# Mutating an antibody Fv against an archaeal methyl-accepting chemotaxis protein

Target sequence: MNEIRKNEKLTPEERARVLSRLHSLLYWVGVLIPEEELIDDQRIPLRDVVYDFTSKEEPTDDEVRGALALAHLLEEKAKVLEEKLQTEELTRLKARKLYEEIAGLLRAVADLRHSKSQDFEIKAKALMSKVDDERRWLEFIEKIKR

Starting Fv, each chain numbered sequentially: VH: EVQLQQSGPELVKPGASVKMSCKASGYTFTLYNMHWVKQKPGQGLEWIGYIDPSDGGIKYNEKFKGKATLTSDKSSSTAYMELSSLTSEDSAVYYCARHLAGGYWGQGTLVTVSA VL: DIVMTQSPATLSVTPGDRVSLSCRASQSITKLIHWYRQKSHESPRLLIKYASTLMSGIPSRFSGSGSGSDFTLSINSVEPEDVGVYYCQNLYQGIWTFGSGTKLEIK

A model of the two together, with the target as the first chain:
């Protein structure tokens, strides 16, 4: 059983650590792109959209332009959610949900901006070499009471 | 263009209630908390509370619990505040405000409580 | 409750003067502070977010500084249009508290 109390308020120290990890190159490991995301009041099947684009060998100029436009919208939403994480009174559960959504959106942004799989593989390899730091961070999140 | 359009001025008698509105446009209503702020004539700003339109979560300044009631309607992108048991101390301009990403404020709703 | 203490209450200046407005929080709020100007019969206008970030469309003569509990809004050359009441606002943990304001007047 998890000893972390999900309804407890996020402390200022915990908040600072969560925000600091969000800007780490390691925050993307183990984080899923959201299956659906609300953009401009429409539910977008974001995971499928990103997968369809990144699997293309030679996307058209229009497809690249559309991916970059979507990446911009996602990045703007991620900034808003980060401001909520910075400023709002949050439970540990809400903070975790916000962190995971922000990180997933930022991963989607990175994927949409890198249409060739070779660049993605190079960055993924760099991220995986830091897996031990990510595991320590995930353990911290799960055991915030220390 | 982000806009917060508030309902018009209210002239009401002591003991009555008033409900005012704040219609949001130009952004995704459910992404942002809607705050309410009171300003008595010639005085400073006093926070009333906020509503999170995504889940209906509310936080009140303790001073306004029992005085103010916050609600919202996702389908019309409108936040509401009701003030009950009005006294002359409730005469003020009331603002709605979206805190994040630009600090947008409505134009204010003047409430005048007069016998 | 976090109390925001603004000083001075009133500041009378001549155009071209450099001015500094002070805001002190009763506890650390990190950089979670906004600065507003309110002109007569208008809504507050956000000038500076998060202690030091100047909002789009606000003249560069405005700046903000501080972290923790002591914050300053500076105007390096006051213009007549800067007349109004300036409020600092604490945002720590989603609870808003405002300073009592500094009224800026032109002599």

All structures and binding effects here were predicted by computer, not measured in a lab.

## Heavy T28K, heavy A101H, light L91S

In our computational screen, heavy T28K and A101H with light L91S were predicted to weaken binding greatly. No reliable complex emerged. Heavy T28 and light L91 had only grazed the target, but the backbone of heavy A101, in CDR-H3, had hydrogen-bonded to target E83. Histidine may have been too bulky there. The starting design remained the parent sequence.

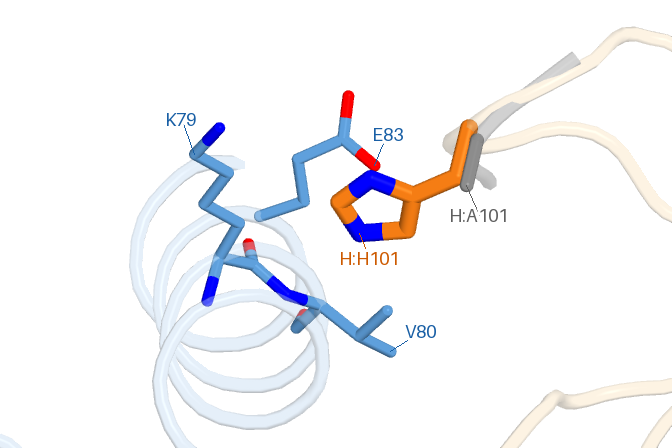
Heavy A101H overlaid on the earlier pose near target K79, V80 and E83, with the old side chain gray, the new one orange and target residues blue. In every panel, a dashed line is a polar contact in that particular model; the text follows the consensus of the predictions, so the two can differ.

## Heavy N33A, light Y50L, light G94R

On this prediction, heavy N33A with light Y50L and G94R would make binding much weaker, and the model could not place the Fv reliably. Heavy N33 had hydrogen-bonded to target E88, and light Y50 to target E83, which neither alanine nor leucine side chains can do. Arginine might also have disturbed the backbone hydrogen bond between light G94 and target T87.

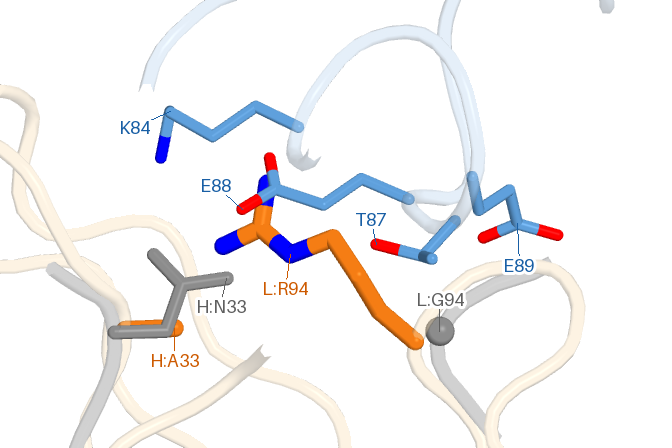
Light G94R and heavy N33A overlaid on the earlier pose beside target K84, T87, E88 and E89.

## Heavy N33T, L100G, A101S

The heavy N33T/L100G/A101S variant was predicted to bind more tightly than the parent sequence, and replaced it. Heavy T33 kept the hydrogen bond to target E88, while heavy S101 added a hydroxyl bond to target E83 alongside the backbone one.

Glycine gave up the leucine's packing against target E83 and K84, but heavy D52 gained a salt bridge to that lysine, and heavy Y50 engaged target E89. The added polar contacts probably outweighed the lost packing.

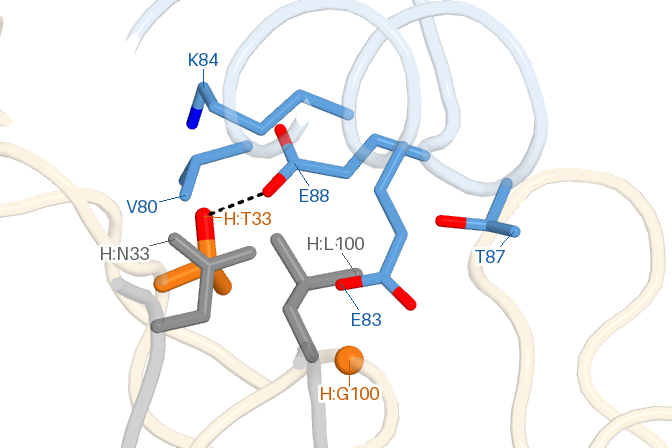
Heavy L100G and N33T with target V80, E83, K84, T87 and E88.

## Heavy D55Y, H99L, S101Y

Introduced into the parent sequence, heavy D55Y, H99L and S101Y produced a large predicted loss in binding. The pose became uncertain. These mutations removed side chains that had formed a salt bridge to target K94 and hydrogen bonds to target T87 and E83, respectively. Greasier replacements plausibly suited this polar surface poorly.

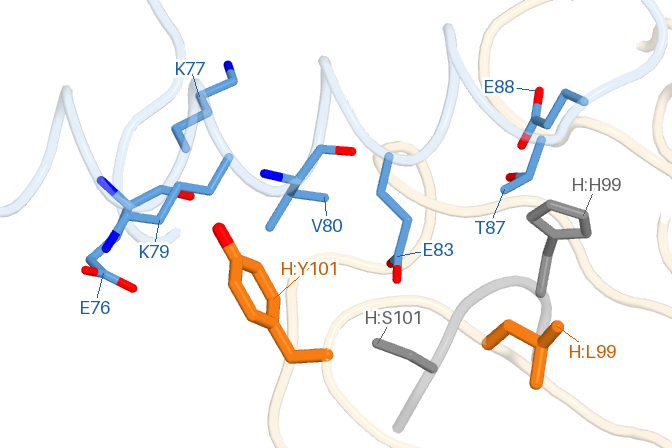
Heavy S101Y and H99L overlaid on the earlier pose near target V80, E83, T87 and E88.

## Heavy Y50S, G57D

Our screen predicted that heavy Y50S and G57D would strengthen binding, and both were carried forward. Heavy G57 had made no lasting contact, whereas aspartate joined its CDR-H2 neighbours in pairing with target K94. That new salt bridge was the likeliest benefit, since serine lost the tyrosine's contacts with target E89. Heavy K59 also traded its salt bridge with that glutamate for a bond to its backbone.

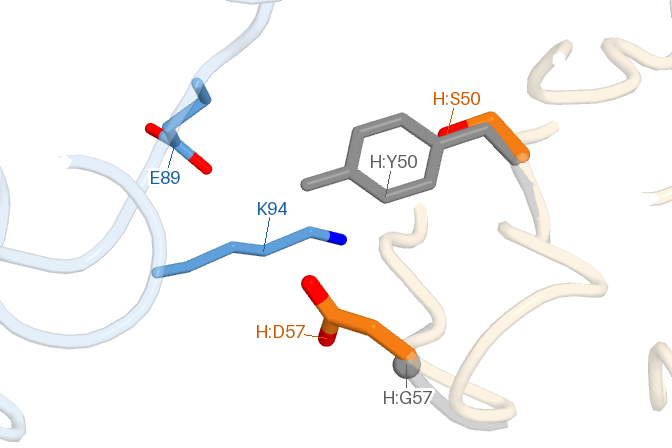
Heavy Y50S and G57D with target E89 and K94.

## Heavy S50Y, G100T

By this prediction, heavy S50Y and G100T would make binding little different, so the parent sequence stayed. The restored tyrosine bonded to the backbone of target E89, and threonine hydrogen-bonded to target E83. However, light Q93 lost its backbone bond to target E89, and heavy H99 its packing on target E88. Gains and losses seemed to cancel.

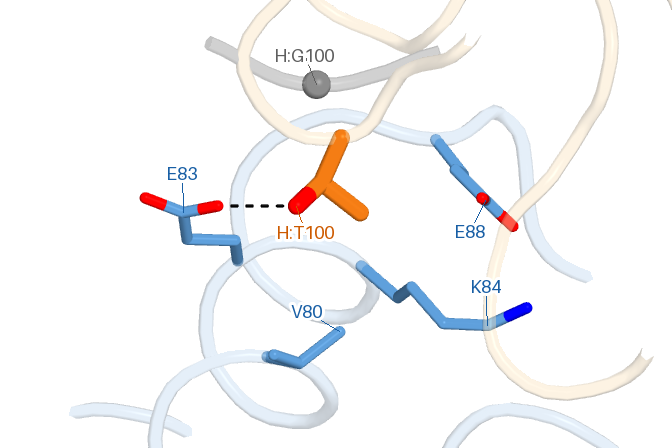
Heavy G100T with target V80, E83, K84 and E88.

## Light Y92D, Q93N

The light Y92D/Q93N variant was expected to bind about as tightly as the parent sequence, and was not kept. In CDR-L3, position 92 merely swapped a glancing contact with target P12 for one with target T87. Asparagine kept the backbone bond to target E89 and added bonds to target R15 and T87. The contacts did not explain why this brought no gain.

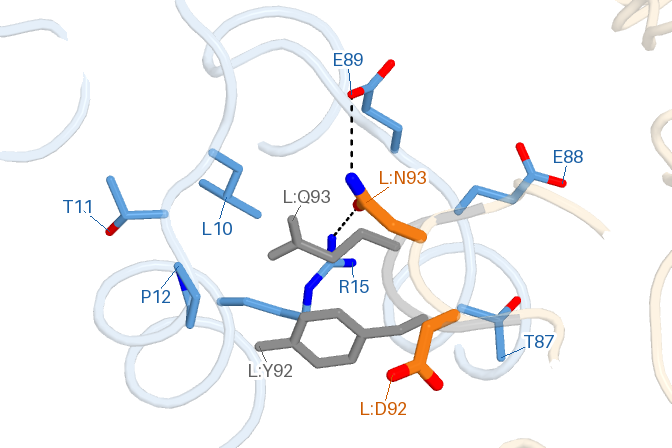
Light Q93N and Y92D near target P12, R15, T87 and E89.

## Heavy H99S, heavy G100R, light G94S

Added to the parent sequence, heavy H99S and G100R with light G94S caused a steep drop in predicted binding, leaving no dependable pose. Heavy H99 and light G94 had both hydrogen-bonded to target T87, so its hold may have loosened on both sides. Arginine could have complemented target E83, but might instead have crowded the site or repelled target K84.

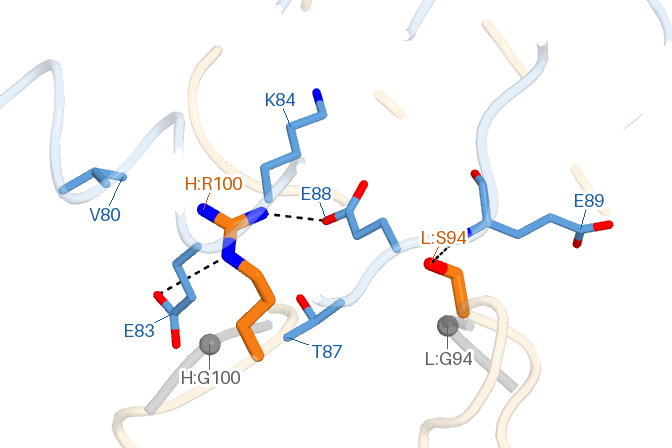
Heavy G100R and light G94S near target E83, K84, T87 and E88.

## Heavy Y32R, T33A

In the screen, heavy Y32R and T33A were predicted to weaken binding sharply. The model found no convincing complex. In CDR-H1, a charged side chain replaced the ring that had rested on hydrophobic target V80, and alanine removed the hydroxyl that had bonded to target E88. Either could have been responsible.

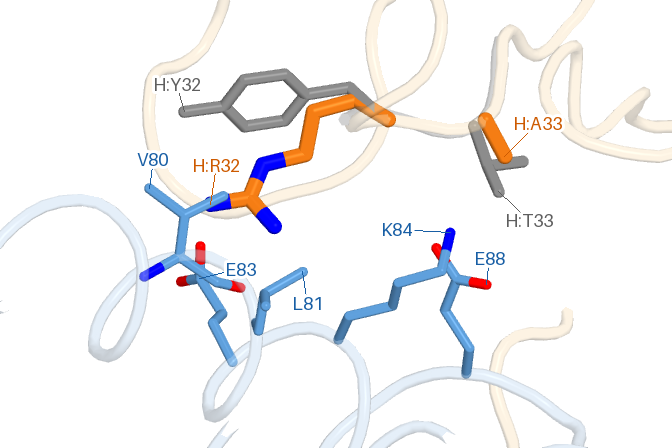
Heavy Y32R and T33A overlaid on the earlier pose near target V80, K84 and E88.

## Heavy T28S, light L32M, light G94H

As modelled, heavy T28S with light L32M and G94H would make binding far weaker, with no trustworthy pose. The first two were mild changes at lightly touching positions, which made light G94H the main suspect. Glycine permits backbone shapes that other residues resist, and the bond to target T87 may have needed one.

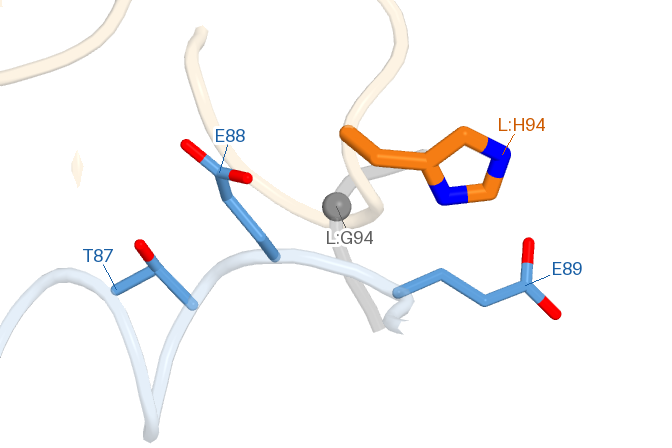
Light G94H with target T87, E88 and E89.

## Heavy L31Y, Y32S, D52N

The heavy L31Y/Y32S/D52N variant was predicted to bind much less tightly than the parent sequence. Its placement was unreliable. Heavy L31 and Y32 had lain against target K77 and V80, and the mutations enlarged one while shrinking the other. Neutralizing heavy D52 would ease repulsion from target E88, but sacrifice salt bridges to target K84 and K94, probably a poor exchange.

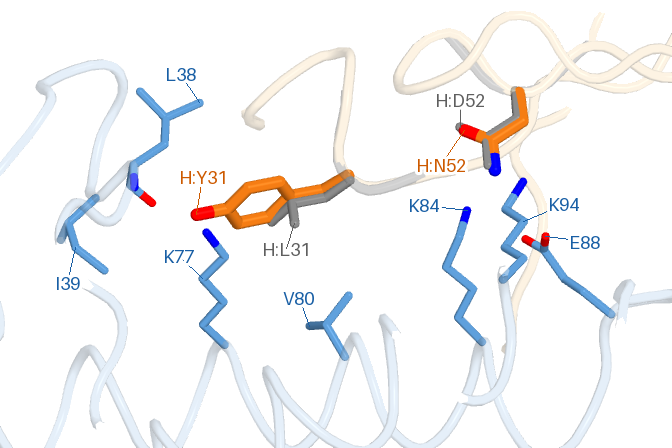
Heavy L31Y and D52N overlaid on the earlier pose near target K77, K84, E88 and K94.

## Heavy K59S, heavy G100T, light Y92S

Introduced together, heavy K59S and G100T with light Y92S produced a predicted gain in binding, and became the new parent sequence. Serine at heavy 59 hydrogen-bonded to target E89 itself, where lysine had bonded to its backbone. Heavy T100 only brushed target E83, and light S92 made no steady contact.

Elsewhere, heavy L31, heavy T33 and light L32 gained packing against target L81, E88 and Q86, respectively, although light Y50 and Q93 lost contacts. A subtly better overall fit was plausible, but no single mutation could be credited.

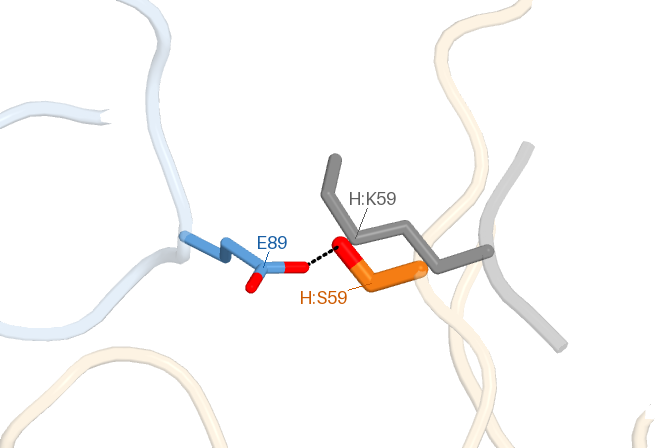
Heavy K59S beside target E89.

## Heavy Y32M, D57N

Our screen predicted that heavy Y32M and D57N would weaken binding substantially. Methionine still sat against target V80, but asparagine lost the salt bridge to target K94 and only skimmed target E89. Packing by heavy T33 and S59 also slipped. The missing charge was the clearest explanation, though losing the aromatic ring may have contributed.

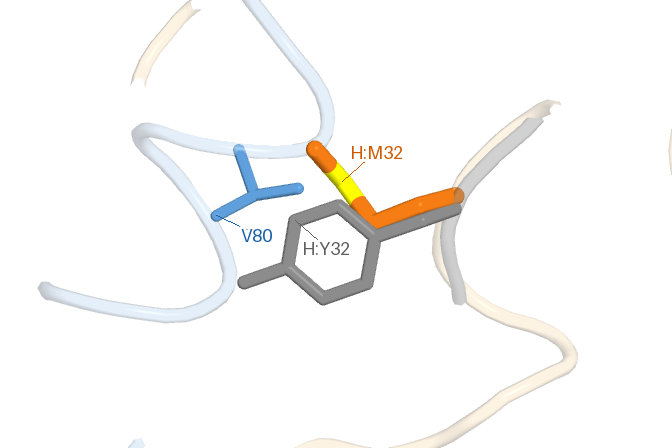
Heavy Y32M beside target V80.

## Heavy D52F, S54T

On this prediction, heavy D52F and S54T would make binding much weaker. No credible pose was found. Heavy S54 had made only slight contact with target K84, so the likelier cause was phenylalanine, which put a nonpolar ring where a carboxylate had bridged target K84 and K94.

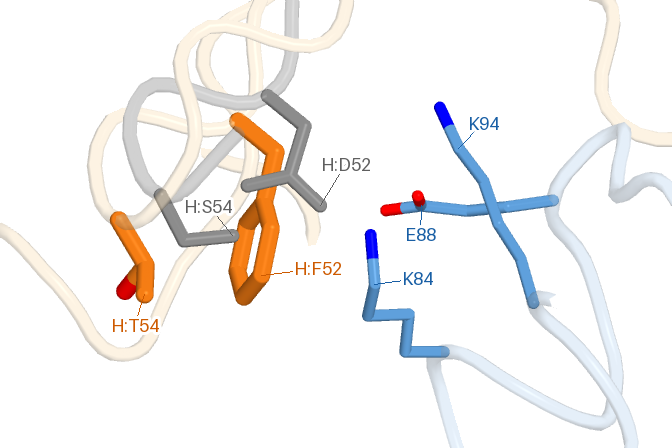
Heavy D52F and S54T with target K84, E88 and K94.

## Heavy D52N, heavy D55S, light L91E

The variant with heavy D52N and D55S plus light L91E was expected to bind far less tightly than the parent sequence, and its pose was doubtful. It stripped most of the negative charge facing target K84 and K94. It also put a charge where light L91 had nestled against target T87, likely unwelcome near the target's glutamates.

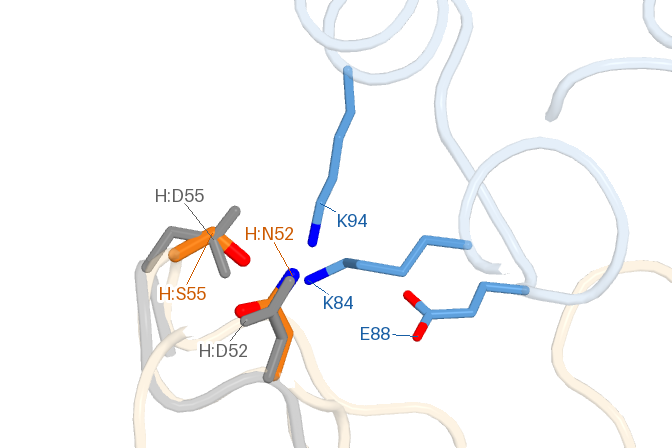
Heavy D52N and D55S overlaid on the earlier pose beside target K84, E88 and K94.

## Heavy T100K, light Y50E

Placed in the parent sequence, heavy T100K and light Y50E produced a large loss in predicted binding. Lysine lay against target E83 and T87 without forming a salt bridge. In CDR-L2, light Y50 had both hydrogen-bonded to and covered target E83, whereas glutamate set one negative charge beside another. That repulsion probably outweighed the added packing.

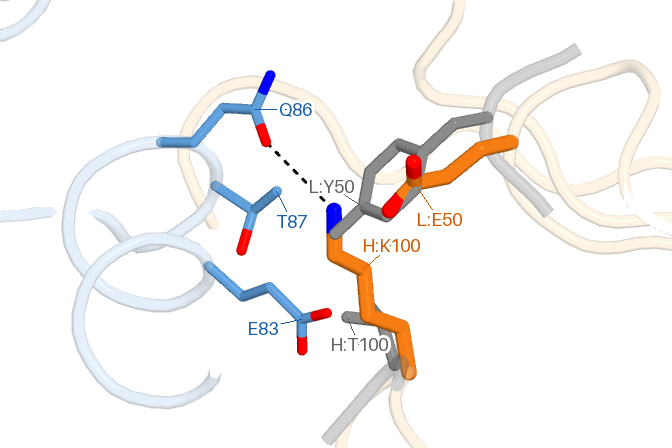
Heavy T100K and light Y50E with target E83, Q86 and T87.

## What this target wants

The best design carried heavy N33T, Y50S, G57D, K59S, L100T and A101S, plus light Y92S. It was predicted to bind far better than the start, with a confidently modelled interface.

Its sequence: VH: EVQLQQSGPELVKPGASVKMSCKASGYTFTLYTMHWVKQKPGQGLEWIGSIDPSDGDISYNEKFKGKATLTSDKSSSTAYMELSSLTSEDSAVYYCARHTSGGYWGQGTLVTVSA VL: DIVMTQSPATLSVTPGDRVSLSCRASQSITKLIHWYRQKSHESPRLLIKYASTLMSGIPSRFSGSGSGSDFTLSINSVEPEDVGVYYCQNLSQGIWTFGSGTKLEIK

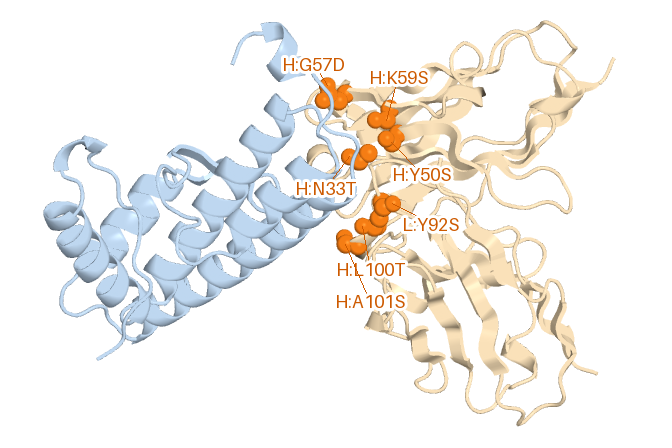
The whole final complex, with the target pale blue, the binder pale orange and side chains that differ from the start as orange spheres.

The predictions favored aspartates at heavy 52, 55 and 57 around target K94, with heavy D52 also reaching target K84. The target's glutamates suited neutral hydrogen-bond donors: heavy S101 and light Y50 for E83, heavy T33 for E88, and heavy S59 for E89. Heavy H99, light L91 and the backbone of light G94 held target T87, while heavy L31 and Y32 supplied hydrophobic cover around target K77, V80 and L81. Heavy 50 and light 92 were more forgiving.

The predictions argued against neutralizing those aspartates, placing an acid beside target E83, putting rings at heavy 101 or long basic side chains at heavy 100, and replacing light G94. Because every design combined mutations, these preferences remained inferences.